# Mutations at an antibody interface with a Lachnospiraceae glutaredoxin

The binder, an antibody Fv, covers a surface of Lachnospiraceae glutaredoxin where loops bearing histidine and leucine meet a strand and neighbouring helices. All structures and effects on binding described here are computed, not measured.

Target: MRVTLIGSHLCPDTVAAMNRLLAEGAEIEYKDILSCHRDLREYLNLRDNSPVFDEVRGTDRLGVPCFITEDGTVTLDIADVLGHR

Starting design: VH: QVQLVQSGAEVKKPGASVKVSCKASGYTFLSHFIHWVRQAPGQGLEWMGWIIPAIPYSNFAQIFQGRVTLTRDTSISTAYMDLNRLKSDDTAVYYCARLEIDEEEYHIVGMDVWGAGTTVTVSS VL: DIQMTQSPSSLSASVGDRVTITCQASQDIDKYLNWYQQQPGKAPKLLIYDASTLQTGVPSRFSGSGSGTDFTFTISSLQPEDIGTYYCQQNHDGFTFGGGTKLEIK

Backbone model:
């Protein structure tokens, strides 16, 4: 399974998500929002425009970790990536 | 005081590997990327890659893919750079550097603290 | 990859002179360009980030300007301790250094 993980190394939930995905054998493309300005801008574009972030926008929360599945589905719930429901 | 202390000079033969260490002190090791930059004699700075100490993840310049491995030991606040299949044109000074960020503004500053460098000489 | 081109590759100037170094990016990098100084035998030192913001403790004779693809670094009045090589570096997409400008004092 391939997944893009967008997060922050300062966020404990991002660290936990990385470890869980690695334990499940996922192939991870990790993008830290503080690695370079392009990665920050890609995250901000998602936060500003994706309905997944509706409850995040206007709050102090960042909405990370954020997951993008191989088919392009954006989710904030790791269970959607792992196929658990 | 923020410091990055690097391991000593190395002399290697072509085909060998080298491991350079970078010990951090004076700040929270897990909070900052560690970058690796090299400089061949008489040449400019060449970015090699970075590692995030808090997350077991690293990224590399394309020309180093498959030859460089970045690791860390968080219990001793130390980052490592391994370069394998050494060639004579890998002769250089290898630097580690801390990436400074503004956590409150989610802003990236630059490489504000550098190690003194580790000279690696590759000769037949 | 974003390429950074510095000009000139070297220059020689007298104490008190105004020194100008330029850096050109192969793509628009907004303001995300840093300047580093490397004195002989030493590690690089960050002087300026975001094209124009001085790092803490850097003397005010150093300045930078520009955005997009064209950037300028200026030393308003050259001092003896300013000898070294100056590098621009973009951090918009990855991290790329310019080729450097070697500054010598006459």
């Amino acid at each position: 399974m391939r997944v893009t993980l967008i997060g922050s190394h300062l966020c404990p939930d991002t660290v936990a998500a990385m470890n869980r995905l690695l334990a499940e054998g996922a192939e991870i493309e990790y993008k830290d929002i503080l690695s370079c300005h392009r990665d920050l801008r890609e995250y901000l574009n998602l936060r500003d425009n994706s309905p997944v972030f509706d409850e995040v926008r206007g709050t102090d929360r960042l909405g990370v970790p954020c997951f993008i599945t191989e088919d392009g589905t954006v989710t904030l719930d790791i269970a959607d990536v792992l196929g658990h429901r | 005081q923020v410091q990055l202390v690097q391991s000593g000079a190395e002399v290697k033969k072509p085909g060998a590997s080298v491991k350079v260490s970078c010990k951090a002190s004076g700040y929270t090791f897990l909070s900052h990327f560690i970058h690796w930059v090299r400089q061949a004699p008489g040449q400019g700075l060449e970015w090699m890659g970075w590692i995030i100490p808090a997350i077991p993840y690293s990224n590399f310049a394309q020309i180093f893919q498959g030859r460089v491995t970045l690791t860390r030991d968080t219990s001793i606040s130390t980052a490592y750079m391994d370069l394998n299949r050494l060639k004579s044109d890998d002769t250089a000074v290898y630097y580690c550097a801390r990436l400074e960020i503004d956590e409150e503004e989610y802003h990236i500053v630059g490489m504000d603290v550098w190690g003194a460098g580790t000279t690696v000489t590759v000769s037949s | 990859d974003i390429q950074m081109t510095q000009s000139p590759s070297s220059l020689s100037a007298s104490v008190g002179d105004r020194v100008t170094i330029t850096c050109q990016a192969s793509q628009d990098i907004d303001k995300y360009l840093n300047w580093y100084q490397q004195q002989p035998g030493k590690a690089p030192k960050l002087l300026i980030y975001d094209a124009s913001t001085l790092q803490t403790g850097v003397p005010s004779r150093f300045s930078g300007s520009g955005s997009g693809t064209d950037f300028t670094f200026t030393i308003s009045s050259l001092q003896p301790e300013d000898i070294g090589t100056y590098y621009c570096q973009q951090n918009h997409d990855g991290f790329t250094f310019g080729g450097g400008t070697k500054l010598e004092i006459k």

Numbering is sequential along each chain. Binder residues are labelled heavy or light, and all others belong to the target. Initially, the heavy chain covers target His9, Leu10, Tyr30 and Leu34, while the light chain meets His37, Arg38 and Arg41. Each trial modifies the parent, the best design so far, and only improvements are carried forward.

## Tyrosine in place of heavy Ser31

Tyrosine in place of heavy Ser31 is expected to leave affinity intact. The backbone hydrogen bond to target His9 persists, and the ring adds contact with Leu10 without evident benefit.

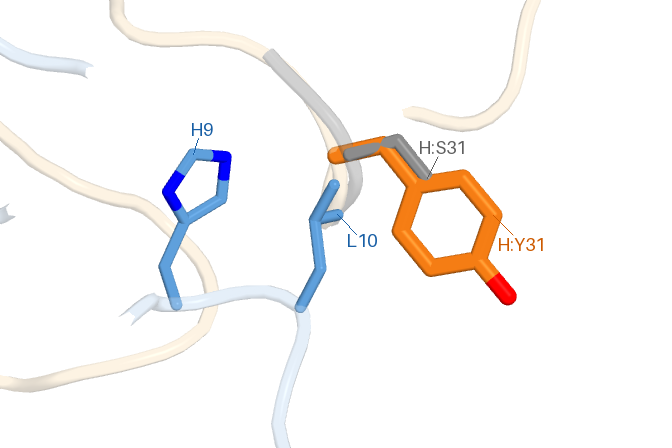
Tyrosine (orange) in place of heavy Ser31 (gray), with target His9 and Leu10 (blue). The close-ups each come from a single predicted structure, whose polar contacts are dashed; the discussion ignores those that don't recur across predictions.

## Proline in place of heavy Tyr106, tryptophan in place of light Asp93

With these mutations, the binder ends up with worse predicted binding. In the parent, heavy Tyr106 lies against target Leu34 and Leu62, and light Asp93 forms a salt bridge with Arg38. The variant cannot be placed reliably, so its contacts are unknown, and either mutation could be responsible.

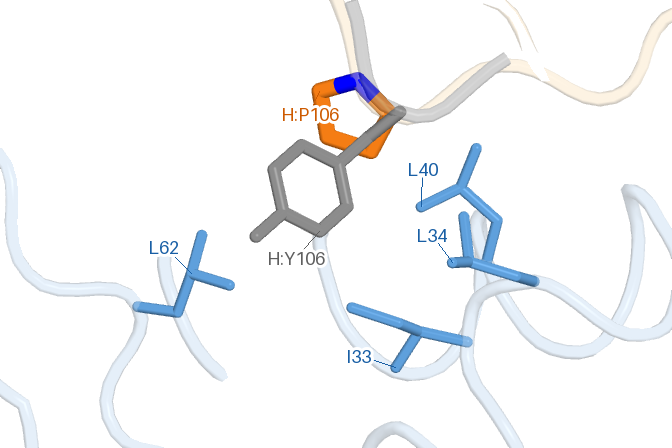
Proline in place of heavy Tyr106, with target Ile33, Leu34, Leu40 and Leu62.

## Proline in place of heavy Phe33

In simulations, this proline variant is predicted to bind more favorably than the parent, which it replaces. Phenylalanine contacts target His9, Asp32, Leu34 and Ser35, whereas proline only grazes His9 and Ser35. Heavy Leu99 and Ile108 now reach Ser35, although light His92 loses its backbone bond to Arg38. Removing the bulky ring may let neighbouring residues settle against the target loop.

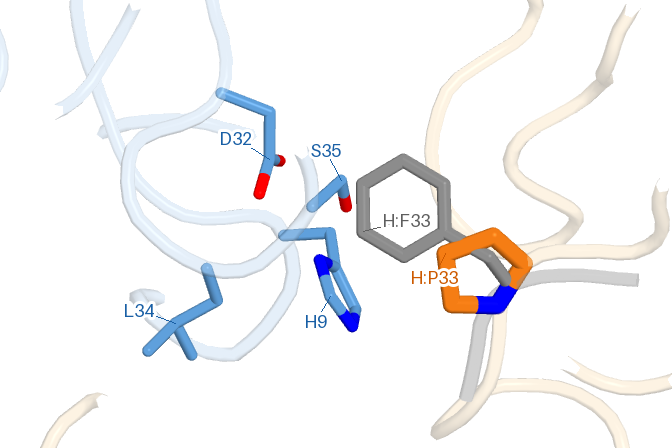
Proline in place of heavy Phe33, with target His9, Asp32, Leu34 and Ser35.

## Phenylalanine in place of heavy Ala54, valine in place of heavy Ile101

Together, these mutations are expected to lower affinity. Phenylalanine presses against target His9 and Val15, which alanine only brushes, while the shorter valine largely withdraws from Leu34. Heavy Ile52 also trades target Tyr30 for Ser35. Either crowding or lost hydrophobic contact could explain the decline.

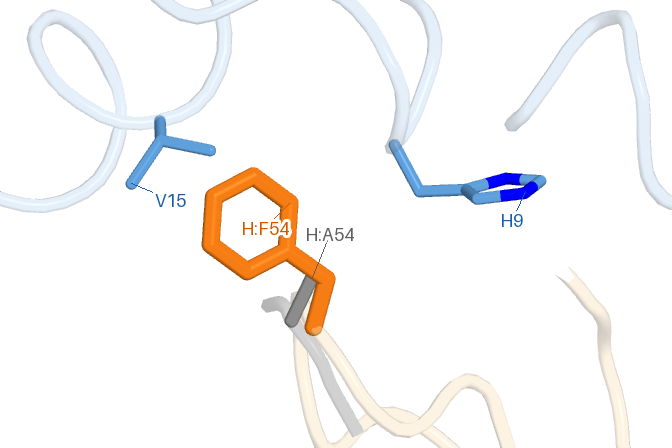
Phenylalanine in place of heavy Ala54, with target His9 and Val15.

## Histidine in place of light Tyr32

With histidine here, the modelled binder ends up binding about as well as before. Both rings rest against target His37, suggesting that the smaller one suffices.

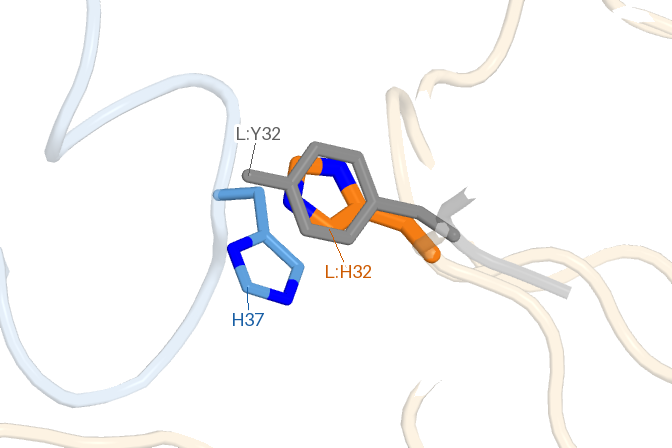
Histidine in place of light Tyr32, with target His37.

## Tyrosine in place of heavy Leu30, aspartate in place of heavy Ser31

In the computed complex, this double variant binds about as favorably as the parent. Heavy position 30 stays at the fringe of the interface. Aspartate keeps the bond to target His9, which uses the binder's backbone, and adds contact with Leu10.

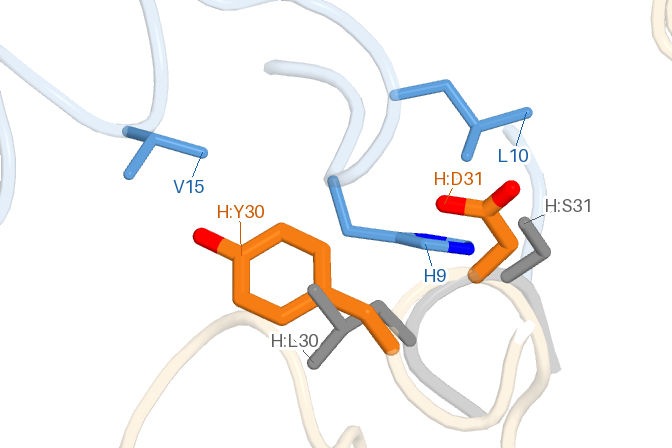
Tyrosine and aspartate in place of heavy Leu30 and Ser31, with target His9, Leu10 and Val15.

## Tryptophan in place of heavy Tyr106

Tryptophan here is expected to preserve affinity. The larger ring keeps target Leu34 and Leu62 and extends to Leu40 and Tyr43, but the wider coverage brings no clear advantage.

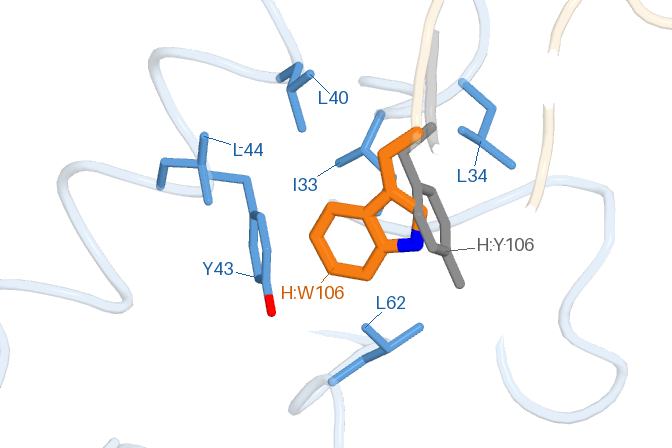
Tryptophan in place of heavy Tyr106, with target Leu34, Leu40, Tyr43 and Leu62.

## Lysine in place of heavy Tyr106

As for lysine, predicted binding ends up about the same. It still contacts target Leu34 and Leu62, so its hydrocarbon stem can probably stand in for an aromatic ring.

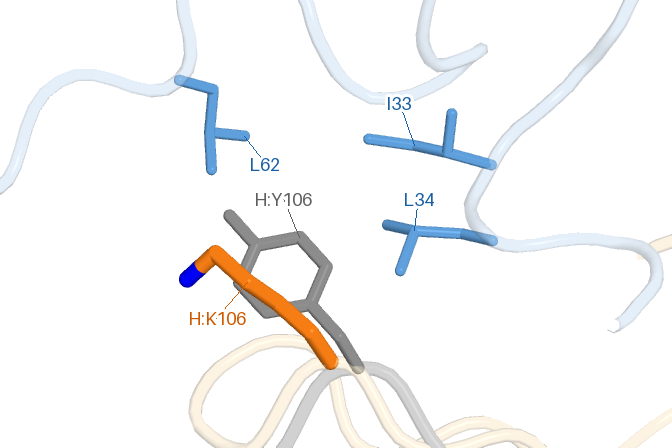
Lysine in place of heavy Tyr106, with target Ile33, Leu34 and Leu62.

## Isoleucine in place of heavy Leu30, serine in place of light His92

In the modelled complex, this variant binds about as favorably as the parent. Isoleucine, like leucine, only skims target His9. Serine gives up histidine's packing against Arg41 but maintains hydrogen bonding to it and gains a backbone bond with Arg38, which may compensate.

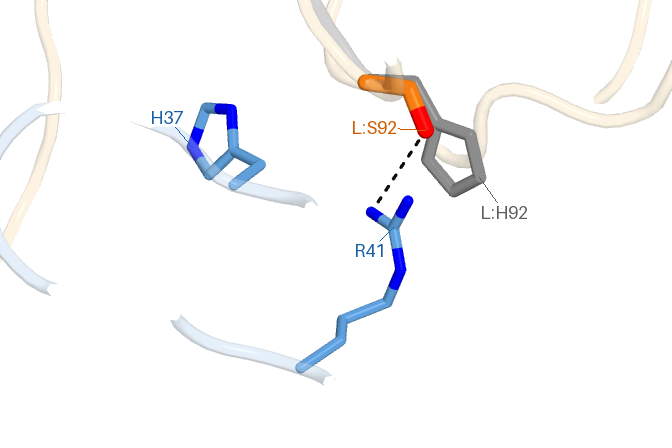
Serine in place of light His92, with target His37 and Arg41.

## Valine in place of heavy Leu99, proline in place of light Asp93

These mutations are expected to lower affinity sharply. In the parent, heavy Leu99 contacts target Ser35 and light Asp93 pairs with Arg38; the variant has no dependable binding geometry. Proline removes the charge and may distort its loop, but its effect cannot be separated from that of valine.

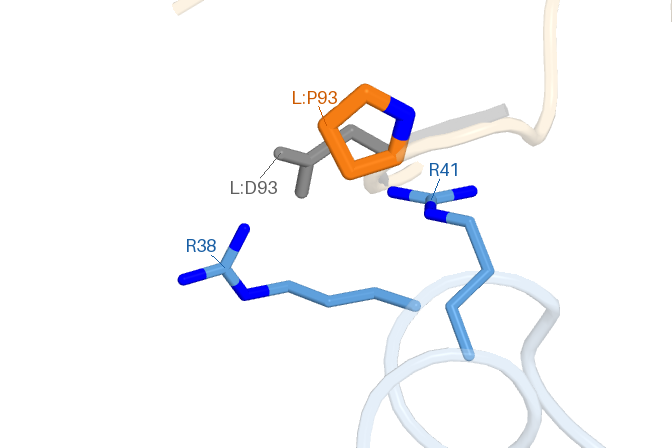
Proline in place of light Asp93, overlaid on the parent's pose, with target Arg38 and Arg41.

## Glutamine in place of heavy Tyr57

With glutamine here, the binder is predicted to bind about as well as before. Glutamine retains contact with target Tyr30 and also reaches Met18, so the ring appears dispensable.

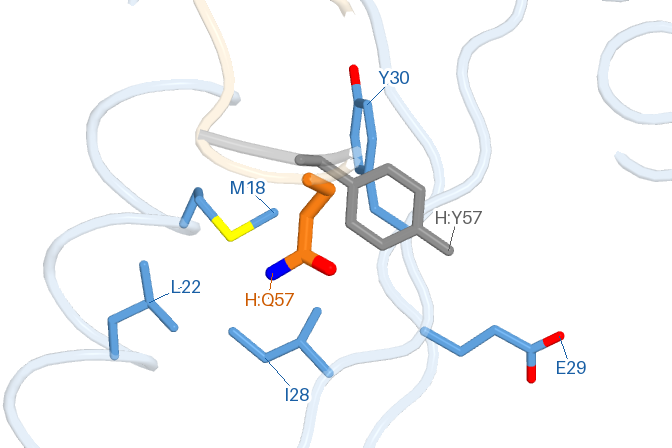
Glutamine in place of heavy Tyr57, with target Met18, Leu22 and Tyr30.

## Tyrosine in place of heavy Ser31, alanine in place of heavy Glu103

In simulations, this variant is predicted to bind more favorably, and it becomes the parent. Tyrosine keeps the backbone bond to target His9 and covers Leu10, previously contacted by the glutamate, while alanine meets Leu34. Both leucines plausibly prefer these uncharged partners. Tyrosine alone is neutral in the starting design, which suggests that the gain involves alanine or the combination.

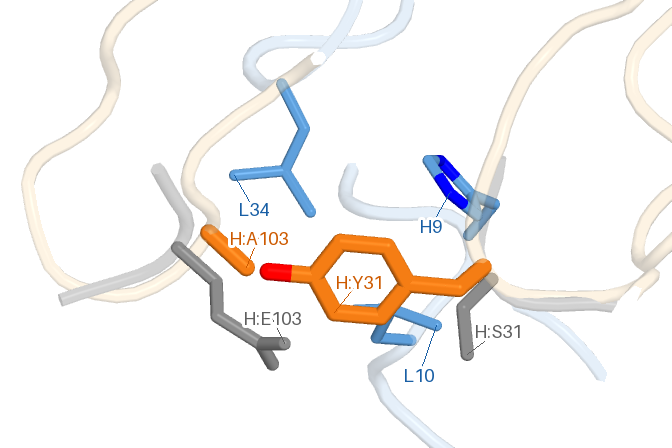
Tyrosine and alanine in place of heavy Ser31 and Glu103, with target His9, Leu10 and Leu34.

## Glycine in place of heavy Ala54

Glycine here is expected to raise affinity and is carried forward. Alanine sits against target His9 in this parent, whereas glycine only grazes His9 and Val15. Heavy Ile55 gains target Thr14 and heavy Pro56 gains Leu22, although contacts to Ser35 and His37 are lost elsewhere. Glycine's backbone freedom may let the loop lie closer to the target helix.

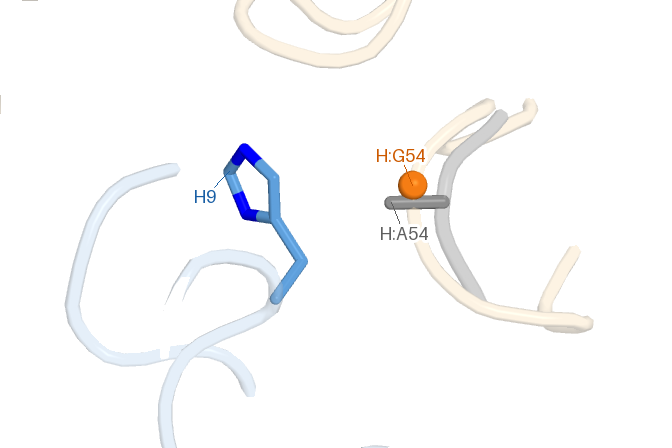
Glycine in place of heavy Ala54, with target His9.

## Glutamate in place of heavy Tyr31, phenylalanine in place of light His92

With this pair, predicted binding ends up worse. Glutamate retains the contacts with target His9 and Leu10 but puts a charge beside the leucine, and heavy Ala103 loses Leu34. Phenylalanine lies against His37, Arg38 and Arg41, exchanging hydrogen bonds to Arg41 for a backbone bond with Arg38. This trial alone cannot separate the effects.

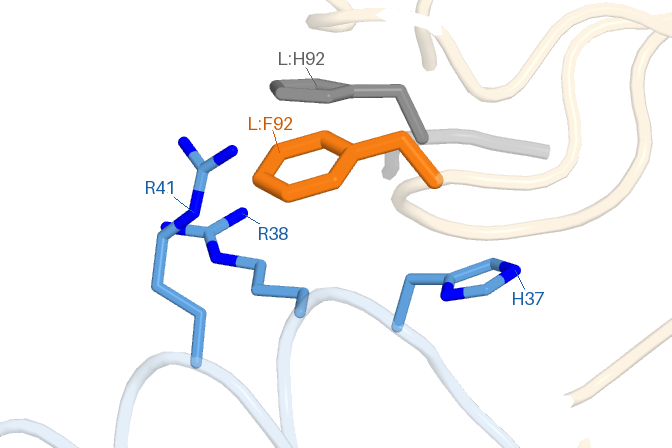
Phenylalanine in place of light His92, with target His37, Arg38 and Arg41.

## Asparagine in place of heavy Thr28, phenylalanine in place of light His92

In the modelled complex, this variant binds about as favorably as the parent. Neither residue at heavy position 28 contacts the target steadily. Phenylalanine makes the same exchange as before, and light Asp30 gains a salt bridge with Arg41. The preceding decline therefore probably reflects glutamate in place of heavy Tyr31. Because aspartate is tolerated there in an earlier parent, losing the ring may matter more than adding charge.

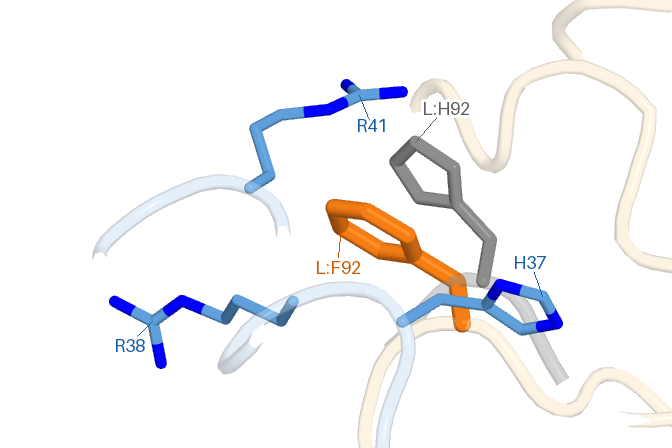
Phenylalanine in place of light His92, with target His37, Arg38 and Arg41.

## Phenylalanine in place of heavy Ile108

Phenylalanine here is expected to lower affinity. It keeps isoleucine's contacts from target Leu34 through His37 and adds Leu40. The contacts do not explain the loss, though the larger, flat ring may fit less well.

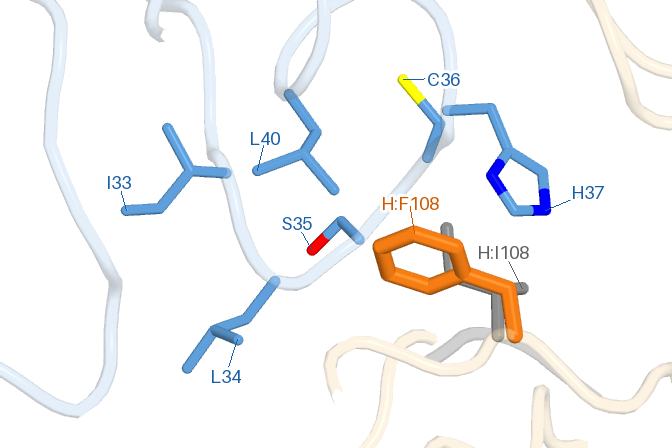
Phenylalanine in place of heavy Ile108, with target Ile33 through His37 and Leu40.

## The resulting design

The best design carries proline in place of heavy Phe33, tyrosine in place of heavy Ser31, alanine in place of heavy Glu103 and glycine in place of heavy Ala54. Its predicted binding is far better than that of the starting design, and its interface is modelled with confidence.

Final design: VH: QVQLVQSGAEVKKPGASVKVSCKASGYTFLYHPIHWVRQAPGQGLEWMGWIIPGIPYSNFAQIFQGRVTLTRDTSISTAYMDLNRLKSDDTAVYYCARLEIDAEEYHIVGMDVWGAGTTVTVSS VL: DIQMTQSPSSLSASVGDRVTITCQASQDIDKYLNWYQQQPGKAPKLLIYDASTLQTGVPSRFSGSGSGTDFTFTISSLQPEDIGTYYCQQNHDGFTFGGGTKLEIK

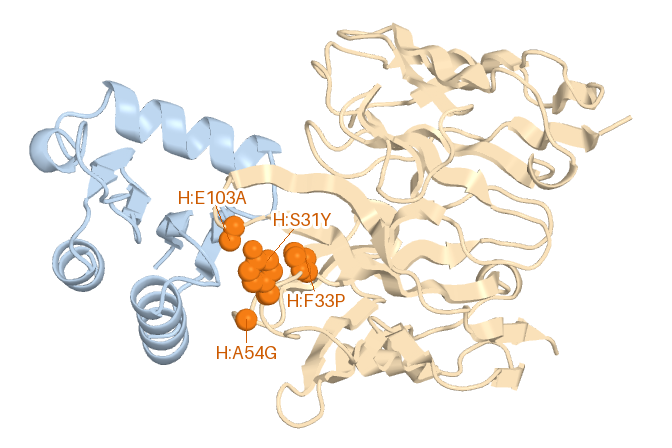
The final complex, with the target pale blue, the binder pale orange and mutated side chains as orange spheres.

The predictions favor largely nonpolar cover for the target's leucines: tyrosine at heavy 31 over Leu10, paired with alanine at heavy 103 beside Leu34, and isoleucine at heavy 108 along Leu34 through His37. Heavy 106 accepts tyrosine, tryptophan or lysine, all long enough to span Leu34 and Leu62. Near target His9, compact residues are preferred, with proline at heavy 33 and glycine at heavy 54, while heavy Ile55 and Pro56 cover the adjoining helix.

On the light chain, the predictions support a ring at position 32 against target His37 and, tentatively, aspartate at 93 opposite Arg38, while position 92 tolerates varied side chains. They argue against phenylalanine at heavy 33 or 108. Less certainly, because the evidence comes from paired mutations, they also disfavor bulk at heavy 54, shorter side chains at heavy 99 and 101, proline at heavy 106 and glutamate in place of heavy Tyr31.